The target is a UPF0033 domain-containing protein.

Target sequence: MVDSSSPLNGVRGKAEQAHRIVDCIGLYCPVPVLNTRQEMDKLAVGEILEVLADDPAAEEDLKAWAKRSGQRILETETTGEGMRFLIKKQK

Starting nanobody (VHH) sequence, numbered sequentially along the chain: QVQLQESGGGLVQPGSSLRLSCAASGFFSSSSLMAWVRQAPGKGPEWVSSIYTRYDRTWYATSVKGRFSISRDNPSKTLYLQMNSLRPEDSAVYYCARLRTVLDPDDIAYRGQGTQVTVSS

A model of the two together, with the target as the first chain:
């Protein structure tokens, strides 16, 4: 019997949790994008990376990177320290 | 800037329990990747356990899984490590750390001064 511990491959929605996290708080352009790419390369297609960043440029930079690299941003949220991004590896 | 201060170490007998605490100052948000890393004399640093404070997702080194439990209290900006069934090989200086990535002790953003744990008969 399959239990509920299976990954959320192909599922979109409110319960999505990251498979890896990269904390870029205190880091500035271009480092958050570089670190995001490095950690995304460690994921399988369908897995999710969470990125934390406080550089004011990070949202625009990560959106541009995601579009250029073909990855999908699932969530963007302002936090007390800055922002968090959930990014699904599409390819 | 984050500053971290560990406490709760000591000299105990095998099979004993200890609870380590880590007081953080600066930003310690509800979305922080925090960890315990230990270093025994003459060895490199060894990752012990991590927690992502947003949803209590935890990770443990194989050597401590089932015996150690990481937790946190976000309002007081405190990280904990409950260590049960202690063994002599758990003896080390234990550091609280903020990591850039999960499971990589070489990618530490910040760490404290450490607290000594010694397990000896």
């Amino acid at each position: 019997m399959v239990d509920s511990s299976s990954p959320l491959n192909g599922v979109r929605g409110k319960a999505e949790q990251a498979h890896r996290i990269v904390d870029c708080i205190g880091l500035y352009c271009p480092v958050p994008v570089l670190n995001t790419r490095q950690e995304m390369d460690k994921l399988a297609v369908g897995e999710i990376l969470e990125v934390l960043a406080d550089d004011p440029a990070a949202e625009e930079d990560l959106k541009a990177w995601a579009k250029r690299s073909g990855q999908r941003i699932l969530e963007t949220e302002t936090t007390g320290e800055g922002m968090r991004f959930l990014i699904k590896k599409q390819k | 800037q984050v500053q971290l201060q560990e406490s709760g170490g000591g000299l105990v007998q095998p099979g004993s329990s200890l609870r380590l605490s880590c007081a953080a100052s600066g930003f310690f948000s509800s979305s922080s990747l925090m960890a315990w890393v230990r270093q025994a004399p003459g060895k490199g640093p060894e990752w012990v356990s991590s927690i992502y404070t947003r949803y209590d997702r935890t990770w443990y080194a194989t050597s401590v899984k089932g015996r150690f439990s990481i937790s946190r209290d976000n309002p007081s900006k405190t990280l904990y490590l409950q260590m049960n069934s202690l063994r002599p090989e758990d003896s080390a200086v234990y550091y609280c750390a903020r990591l850039r990535t999960v499971l990589d002790p070489d990618d530490i953003a910040y760490r404290g001064q450490g607290t000594q744990v010694t397990v000896s008969s």

All structures and binding effects described here are computed rather than measured.

## Design 1: I108V

I108V shortens a binder CDR3 residue that has no steady contact with the target. Predicted affinity is maintained relative to the parent sequence, meaning the best design so far. V108 also makes no lasting contact, which probably explains why losing a methyl group matters little. Binder R100 gains a salt bridge to target D23 without evident benefit, and the edit is not kept.

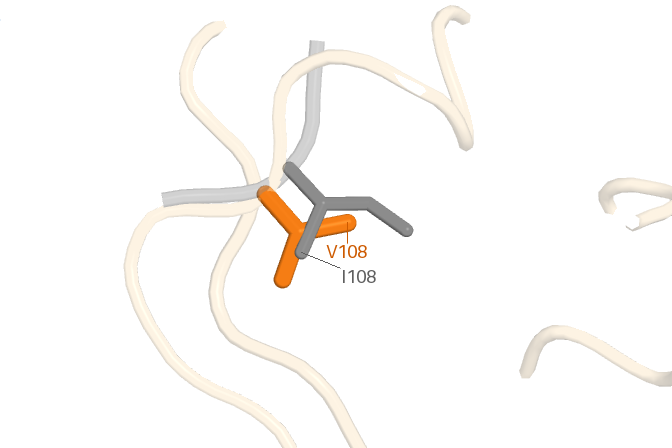
I108V, with the old side chain in gray and the new in orange; target residues, otherwise blue, are too distant to be drawn. Only one of the repeated predictions is pictured each time, with dashes for its possible hydrogen bonds; the text goes by what most predictions agree on, which may be fewer bonds.

## Design 2: L33N and Y55F

In the binder, CDR1 residue L33 grazes target I21, while CDR2 residue Y55 rests against target Q17 and hydrogen-bonds to E50 and the A18 backbone. Applied to the parent sequence, L33N and Y55F are predicted to disfavor binding, and both are dropped. No reliable bound structure is obtained. Phenylalanine lacks tyrosine's hydrogen-bonding hydroxyl, and asparagine puts a polar group beside hydrophobic I21, so either edit could be responsible.

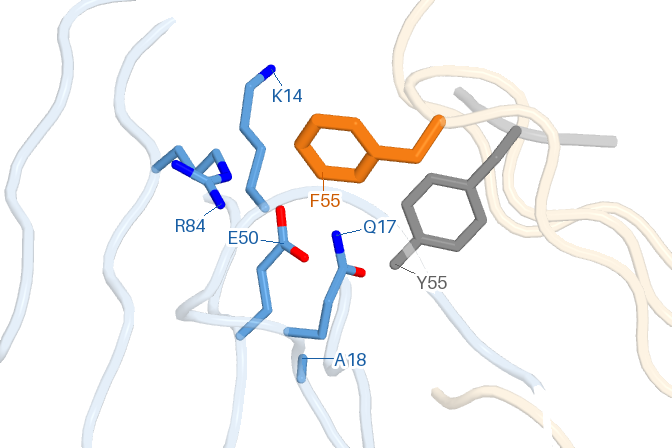
Y55F with target K14, Q17, A18, E50 and R84.

## Design 3: R57F

R57F replaces a CDR2 arginine that hydrogen-bonds to the backbone of target A18 and lies against H19. The variant shows reduced predicted binding and is set aside. Its placement on the target is uncertain, but a phenyl ring cannot donate a hydrogen bond, and it may suit this loop less well than a flexible, polar side chain.

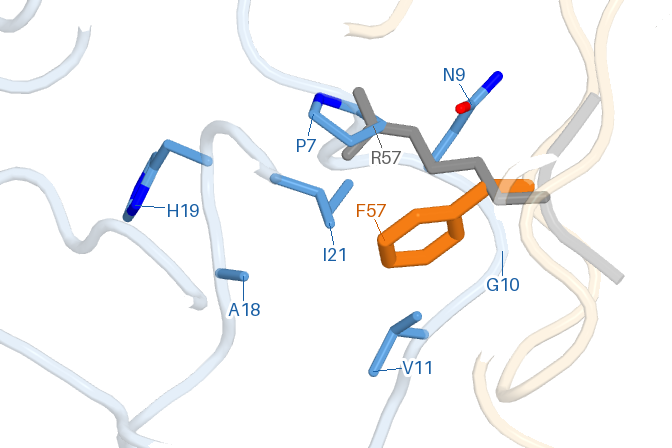
R57F with nearby target residues, including A18, H19 and I21.

## Design 4: L103G

L103G removes a CDR3 side chain that has no persistent target contact. In a word, the predicted result is better, and the edit enters the parent sequence. G103 makes no steady contact either, while binder F27 loses its packing against target E81 and binder Y55 its hydrogen bond to target A18. These contacts do not explain the gain, although glycine may let CDR3 adopt a more favorable backbone shape.

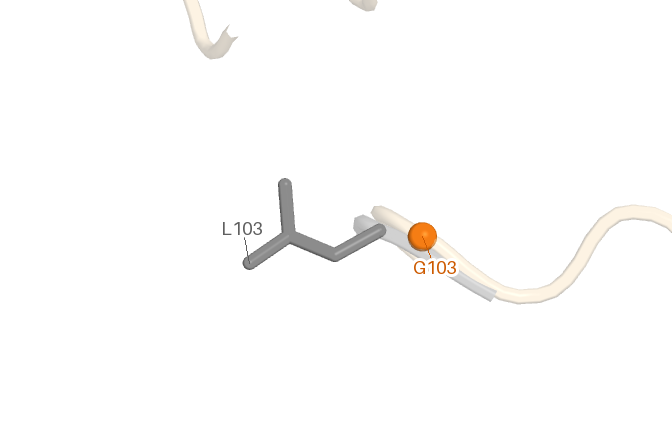
L103G, with no target residue near enough to be drawn.

## Design 5: V102I

V102I enlarges a CDR3 residue that only brushes target I21. Modelled recognition of the target is better, and the edit is carried forward. The binder shifts, and I102 lightly touches target H19, R20 and I21. Binder F27 regains contact with target E81, while binder T101 loses contact with target V22. The extra methyl group may help by reaching farther along the target strand, though the shift could also contribute.

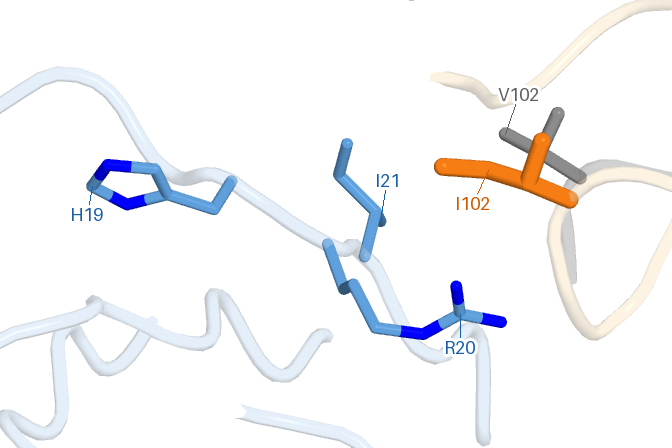
V102I with target H19, R20 and I21.

## Design 6: M34L

M34L alters a CDR1 residue with no stable target contact. Predicted affinity decreases, so methionine stays. L34 does not engage the target either, leaving no direct explanation at the interface. This position usually faces the nanobody core, where a branched side chain might disturb the support for CDR1.

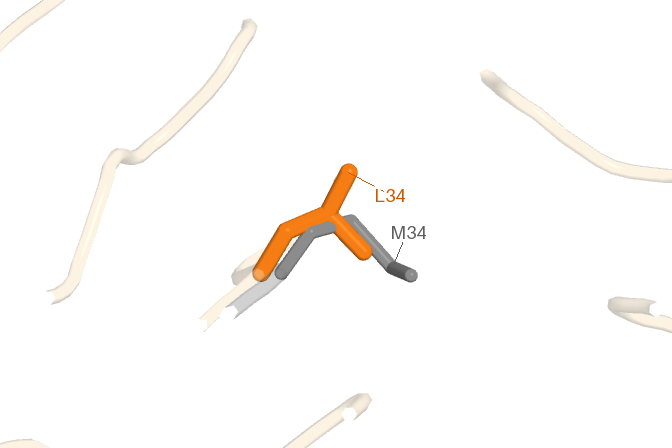
M34L, with no target residue within drawing range.

## Design 7: I108V

I108V is now applied to a parent sequence carrying V102I and L103G, in which CDR3 residue I108 still lacks a steady target contact. The edit is computed to be binding-neutral and is not retained. V108 likewise finds no partner, suggesting that either branched hydrophobic residue serves here.

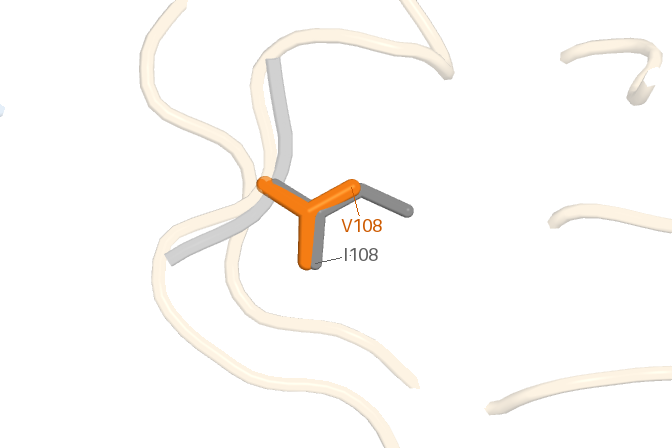
I108V, with no target residue close enough to appear.

## Design 8: S29F, S32A and I108V

S29F and S32A in CDR1 are combined with I108V in CDR3. Binder S29 lies against target E81 and hydrogen-bonds to it, whereas S32 and I108 have no regular target contacts. The variant shows improved predicted binding, and all three edits are kept.

F29 and V108 make no steady contact, and A32 just reaches target L52. Binder F27 leaves target E81, while binder F28 settles against target T79 and G80 and forms a backbone hydrogen bond to E81. A rearranged CDR1 is a plausible cause, particularly as I108V alone is neutral, but no single edit can be credited.

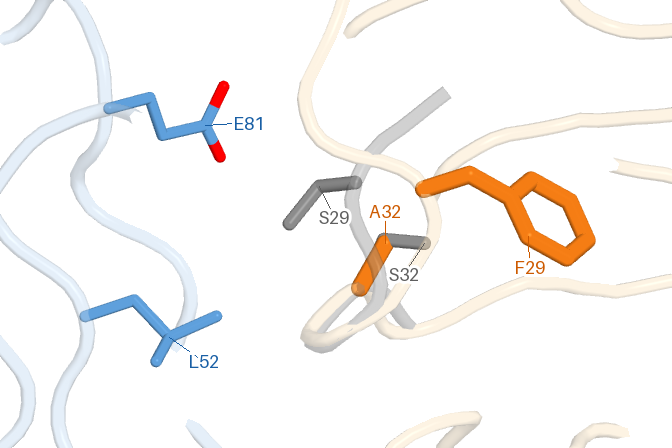
S29F and S32A with target L52 and E81.

## Design 9: A32L and R57K

A32L enlarges the CDR1 residue that grazes target L52, and R57K replaces the CDR2 arginine bonded to the target A18 backbone. The prediction is, in short, worse, and neither edit is kept. L32 gains no firmer hold on L52. K57 only skims target Q17, A18 and H19, without the hydrogen bond, and binder Y55 loses its packing against A18. Lysine may preserve the charge without arginine's bonding geometry, or leucine may be too bulky; the effects are not separated.

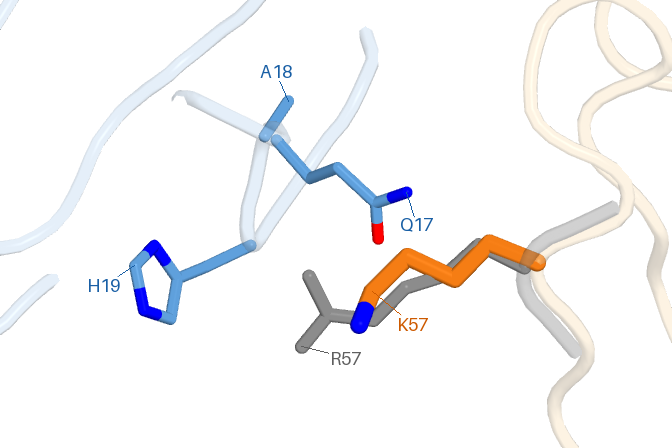
R57K with target Q17, A18 and H19.

## Design 10: F28L and R100H

F28L alters a CDR1 residue that lies against target T79, G80 and E81, with a backbone hydrogen bond to E81. R100H replaces a CDR3 arginine that pairs backbone to backbone with target D23, forms a salt bridge with it, hydrogen-bonds to the D23 and I25 backbones and rests on L27. Predicted recognition is better, and both edits join the parent sequence.

L28 keeps the E81 contacts. H100 keeps the D23 backbone bonds and L27 packing, but gives up the salt bridge and the I25 bond. Binder L33 now meets target D23 and forms a backbone hydrogen bond to it, and binder R98 packs against target I25. The smaller side chains may let neighboring residues seat more closely, although each edit's share is unknown.

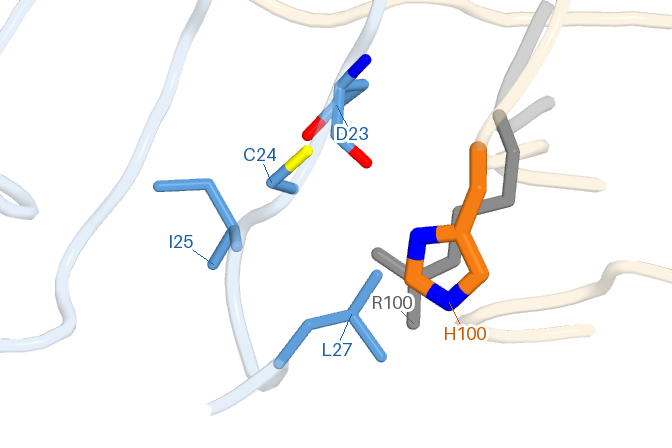
R100H with target D23, C24, I25 and L27.

## Design 11: H100Y

H100Y places a larger ring at the CDR3 position that bonds to the target D23 backbone and touches L27. Predicted affinity decreases sharply, and histidine is retained. The variant cannot be placed with confidence. Tyrosine may be too long and rigid to reproduce bonds available to both compact histidine and flexible arginine.

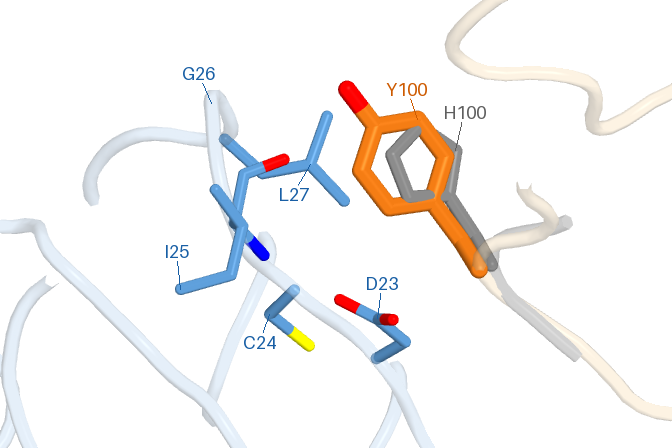
H100Y laid onto the parent pose, with target D23, C24, I25, G26 and L27.

## Design 12: R98Q, L99V and T101S

These edits all lie in binder CDR3. R98 forms salt bridges with target D23 and E81 and contacts I25, L99 brushes target D23, and T101 rests against E39 in a target helix. Together, R98Q, L99V and T101S are predicted to strongly disfavor binding and are discarded. No dependable complex emerges. Losing the positive charge between two target carboxylates is a likely cause, but the other edits may contribute.

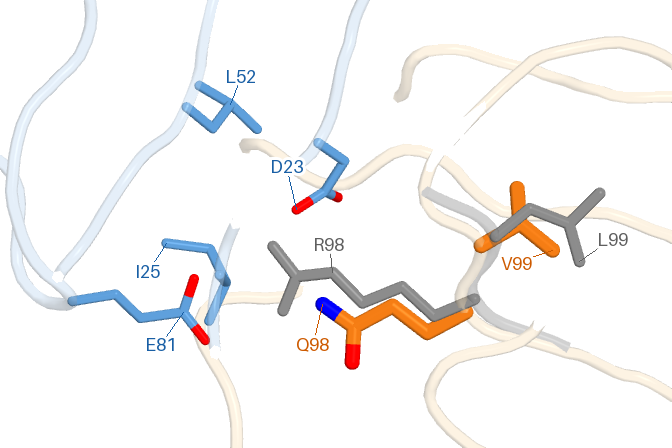
R98Q and L99V laid onto the parent pose, with target D23, I25, L52 and E81.

## Design 13: A32Q

A32Q introduces a polar side chain where CDR1 lightly touches target D23 and L52. The variant shows greatly reduced predicted binding and is not kept. Its bound arrangement is unresolved. The space that accommodates serine or alanine may be too small for glutamine, which would also fit the result for the design containing A32L.

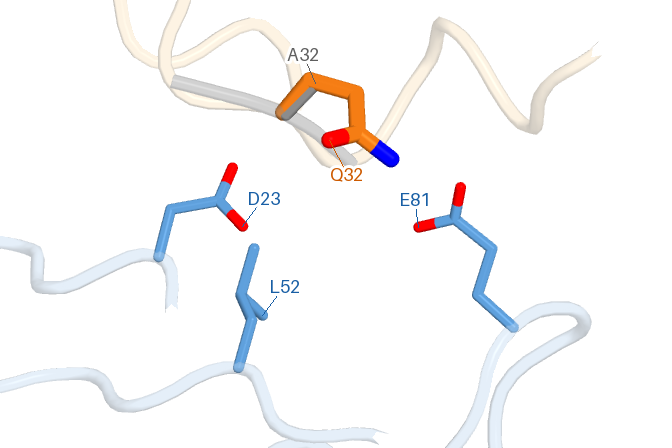
A32Q laid onto the parent pose, with target D23, L52 and E81.

## Design 14: L28Y and H100W

L28Y changes the CDR1 residue that packs and hydrogen-bonds at target E81, and H100W changes the CDR3 residue at target D23 and L27. In brief, the computed outcome is far worse, and both edits are rejected. The complex is too uncertain to assign contacts. Tryptophan plausibly shares tyrosine's difficulty at position 100, while the effect of L28Y alone is unknown.

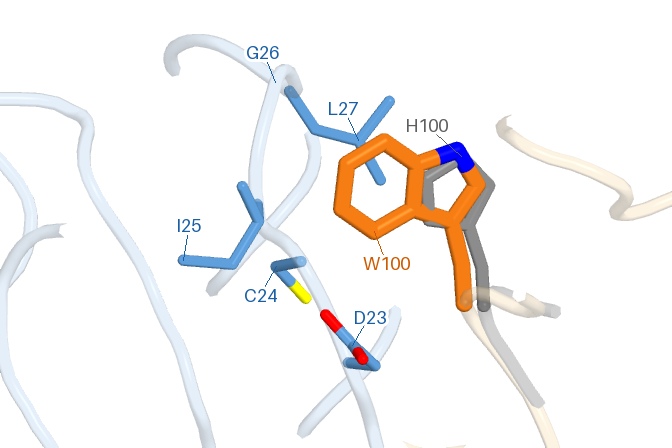
H100W laid onto the parent pose, with target D23, C24, I25, G26 and L27.

## Design 15: Y52H

Y52H replaces a CDR2 tyrosine that lies across target strand residues I21, E50 and L52 and hydrogen-bonds to E50. Predicted recognition is much poorer, so tyrosine remains. No trustworthy binding geometry results. The smaller, more polar histidine probably cannot both cover the hydrophobic patch and reach the carboxylate.

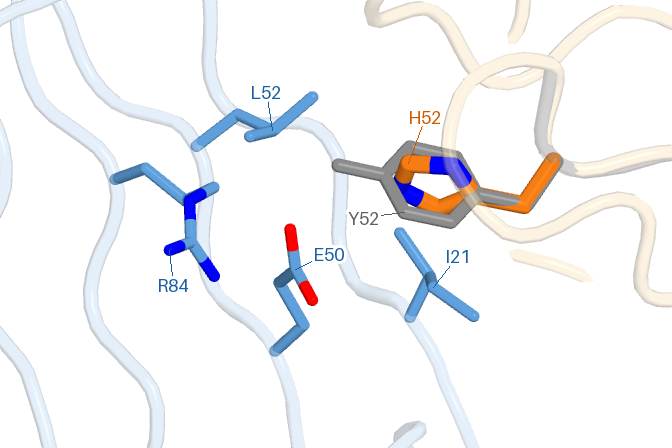
Y52H laid onto the parent pose, with target I21, E50, L52 and R84.

## Design 16: A32N

A32N puts a short amide at the CDR1 position bordering target D23 and L52. Predicted affinity falls steeply, and alanine is kept. The binder shifts, with N32 only grazing target D23, L52 and E81. Binder L28 loses its backbone hydrogen bond to E81, and binder L33 loses both its bond and its packing at D23. Even modest added bulk here appears to dislodge the surrounding loop.

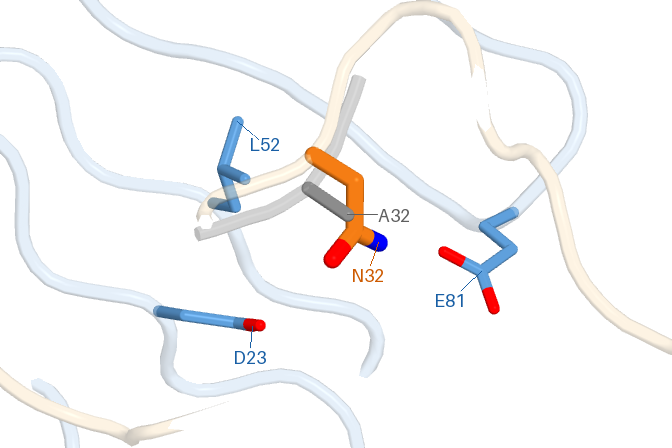
A32N with target D23, L52 and E81.

## Design 17: L33D

L33D replaces a CDR1 leucine that sits against target I21 and D23, with a backbone hydrogen bond to D23. Applied to the parent sequence, it is predicted to disfavor binding severely and is not adopted. The variant has no well-defined position on the target. Aspartate would remove hydrophobic cover from I21 and bring a negative charge near D23; the former could also apply to the design containing L33N.

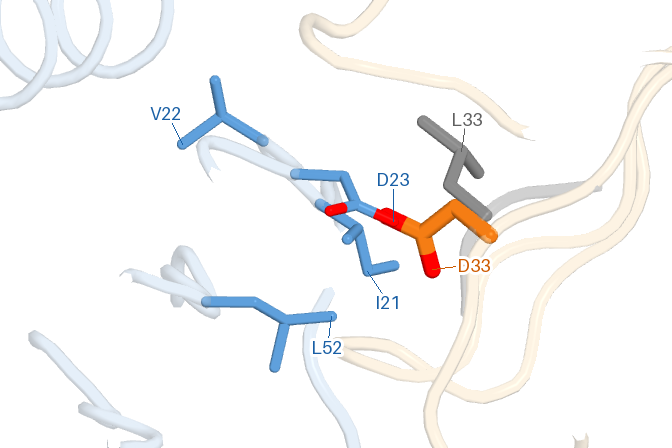
L33D laid onto the parent pose, with target I21, V22, D23 and L52.

## Design 18: L28D, M34L and R54Y

L28D and M34L in CDR1 accompany R54Y in CDR2. Binder L28 packs and forms a backbone hydrogen bond at target E81, and M34 has no steady target contact. Binder R54 forms a salt bridge with target E77 while lying against the like-charged target R84. The variant shows much weaker predicted binding, and none of the edits is kept.

D28 touches target G80 and E81 and hydrogen-bonds to the G80 backbone, but loses the E81 bond. Y54 still contacts R84 and exchanges the E77 salt bridge for a hydrogen bond. Repulsion between D28 and E81, the lost charge pair and M34L, which is unfavorable alone, could each contribute.

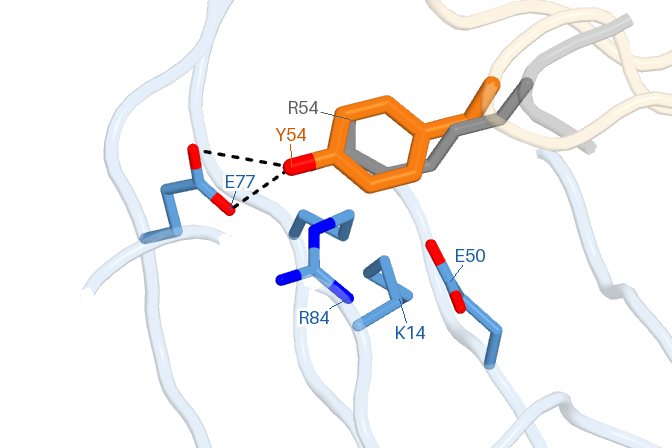
R54Y with target K14, E50, E77 and R84.

## The resulting design

The best design overall is design 10, which carries F28L, S29F, S32A, R100H, V102I, L103G and I108V. Its predicted binding is far better than that of the starting sequence, and its interface is modelled with confidence.

Final sequence: QVQLQESGGGLVQPGSSLRLSCAASGFLFSSALMAWVRQAPGKGPEWVSSIYTRYDRTWYATSVKGRFSISRDNPSKTLYLQMNSLRPEDSAVYYCARLHTIGDPDDVAYRGQGTQVTVSS

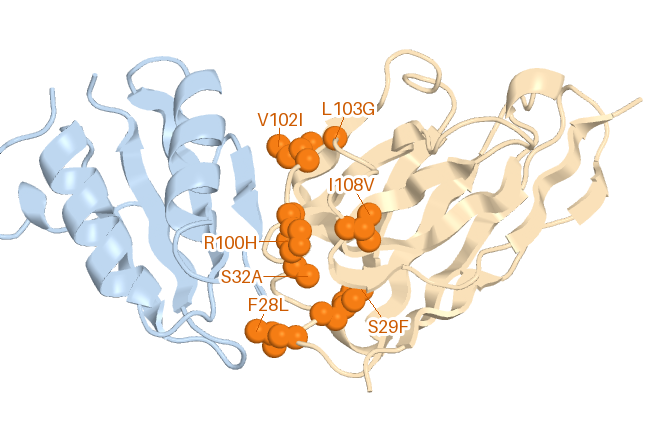
The final complex, with the target in pale blue, the binder in pale orange and side chains that differ from the start as orange spheres.

## What the predictions favor

The predictions favor a binder that covers the target's hydrophobic strand residues and meets the surrounding acidic residues with positive charges or hydrogen bonds. Binder L33, Y52 and W59 cover target I21, and single edits support leucine at 33 and tyrosine at 52, which also bonds to target E50. Binder R98 pairs with target D23 and E81, R54 with target E77, and Y55 with target E50, while T101 rests on target E39. Support for these four comes only from contacts and combined edits.

Size matters at several binder positions. Position 32 favors a small residue such as alanine, apparently allowing L28 and L33 to keep their backbone hydrogen bonds. Histidine at 100, introduced together with leucine at 28, suits the target backbone at D23. Isoleucine is preferred to valine at 102, beside target R20. Glycine at 103 and methionine at 34 are favored despite having no steady target contact, and position 108 accepts isoleucine or valine.

The predictions argue against larger side chains at binder position 32, large aromatic rings at 100, an acid at 33, histidine at 52 and leucine at 34. They also disfavor phenylalanine at 57, although R57 is not among the final design's steady contacts. With less certainty, they discourage removing the positive charges at 54 and 98 or the hydroxyl at 55.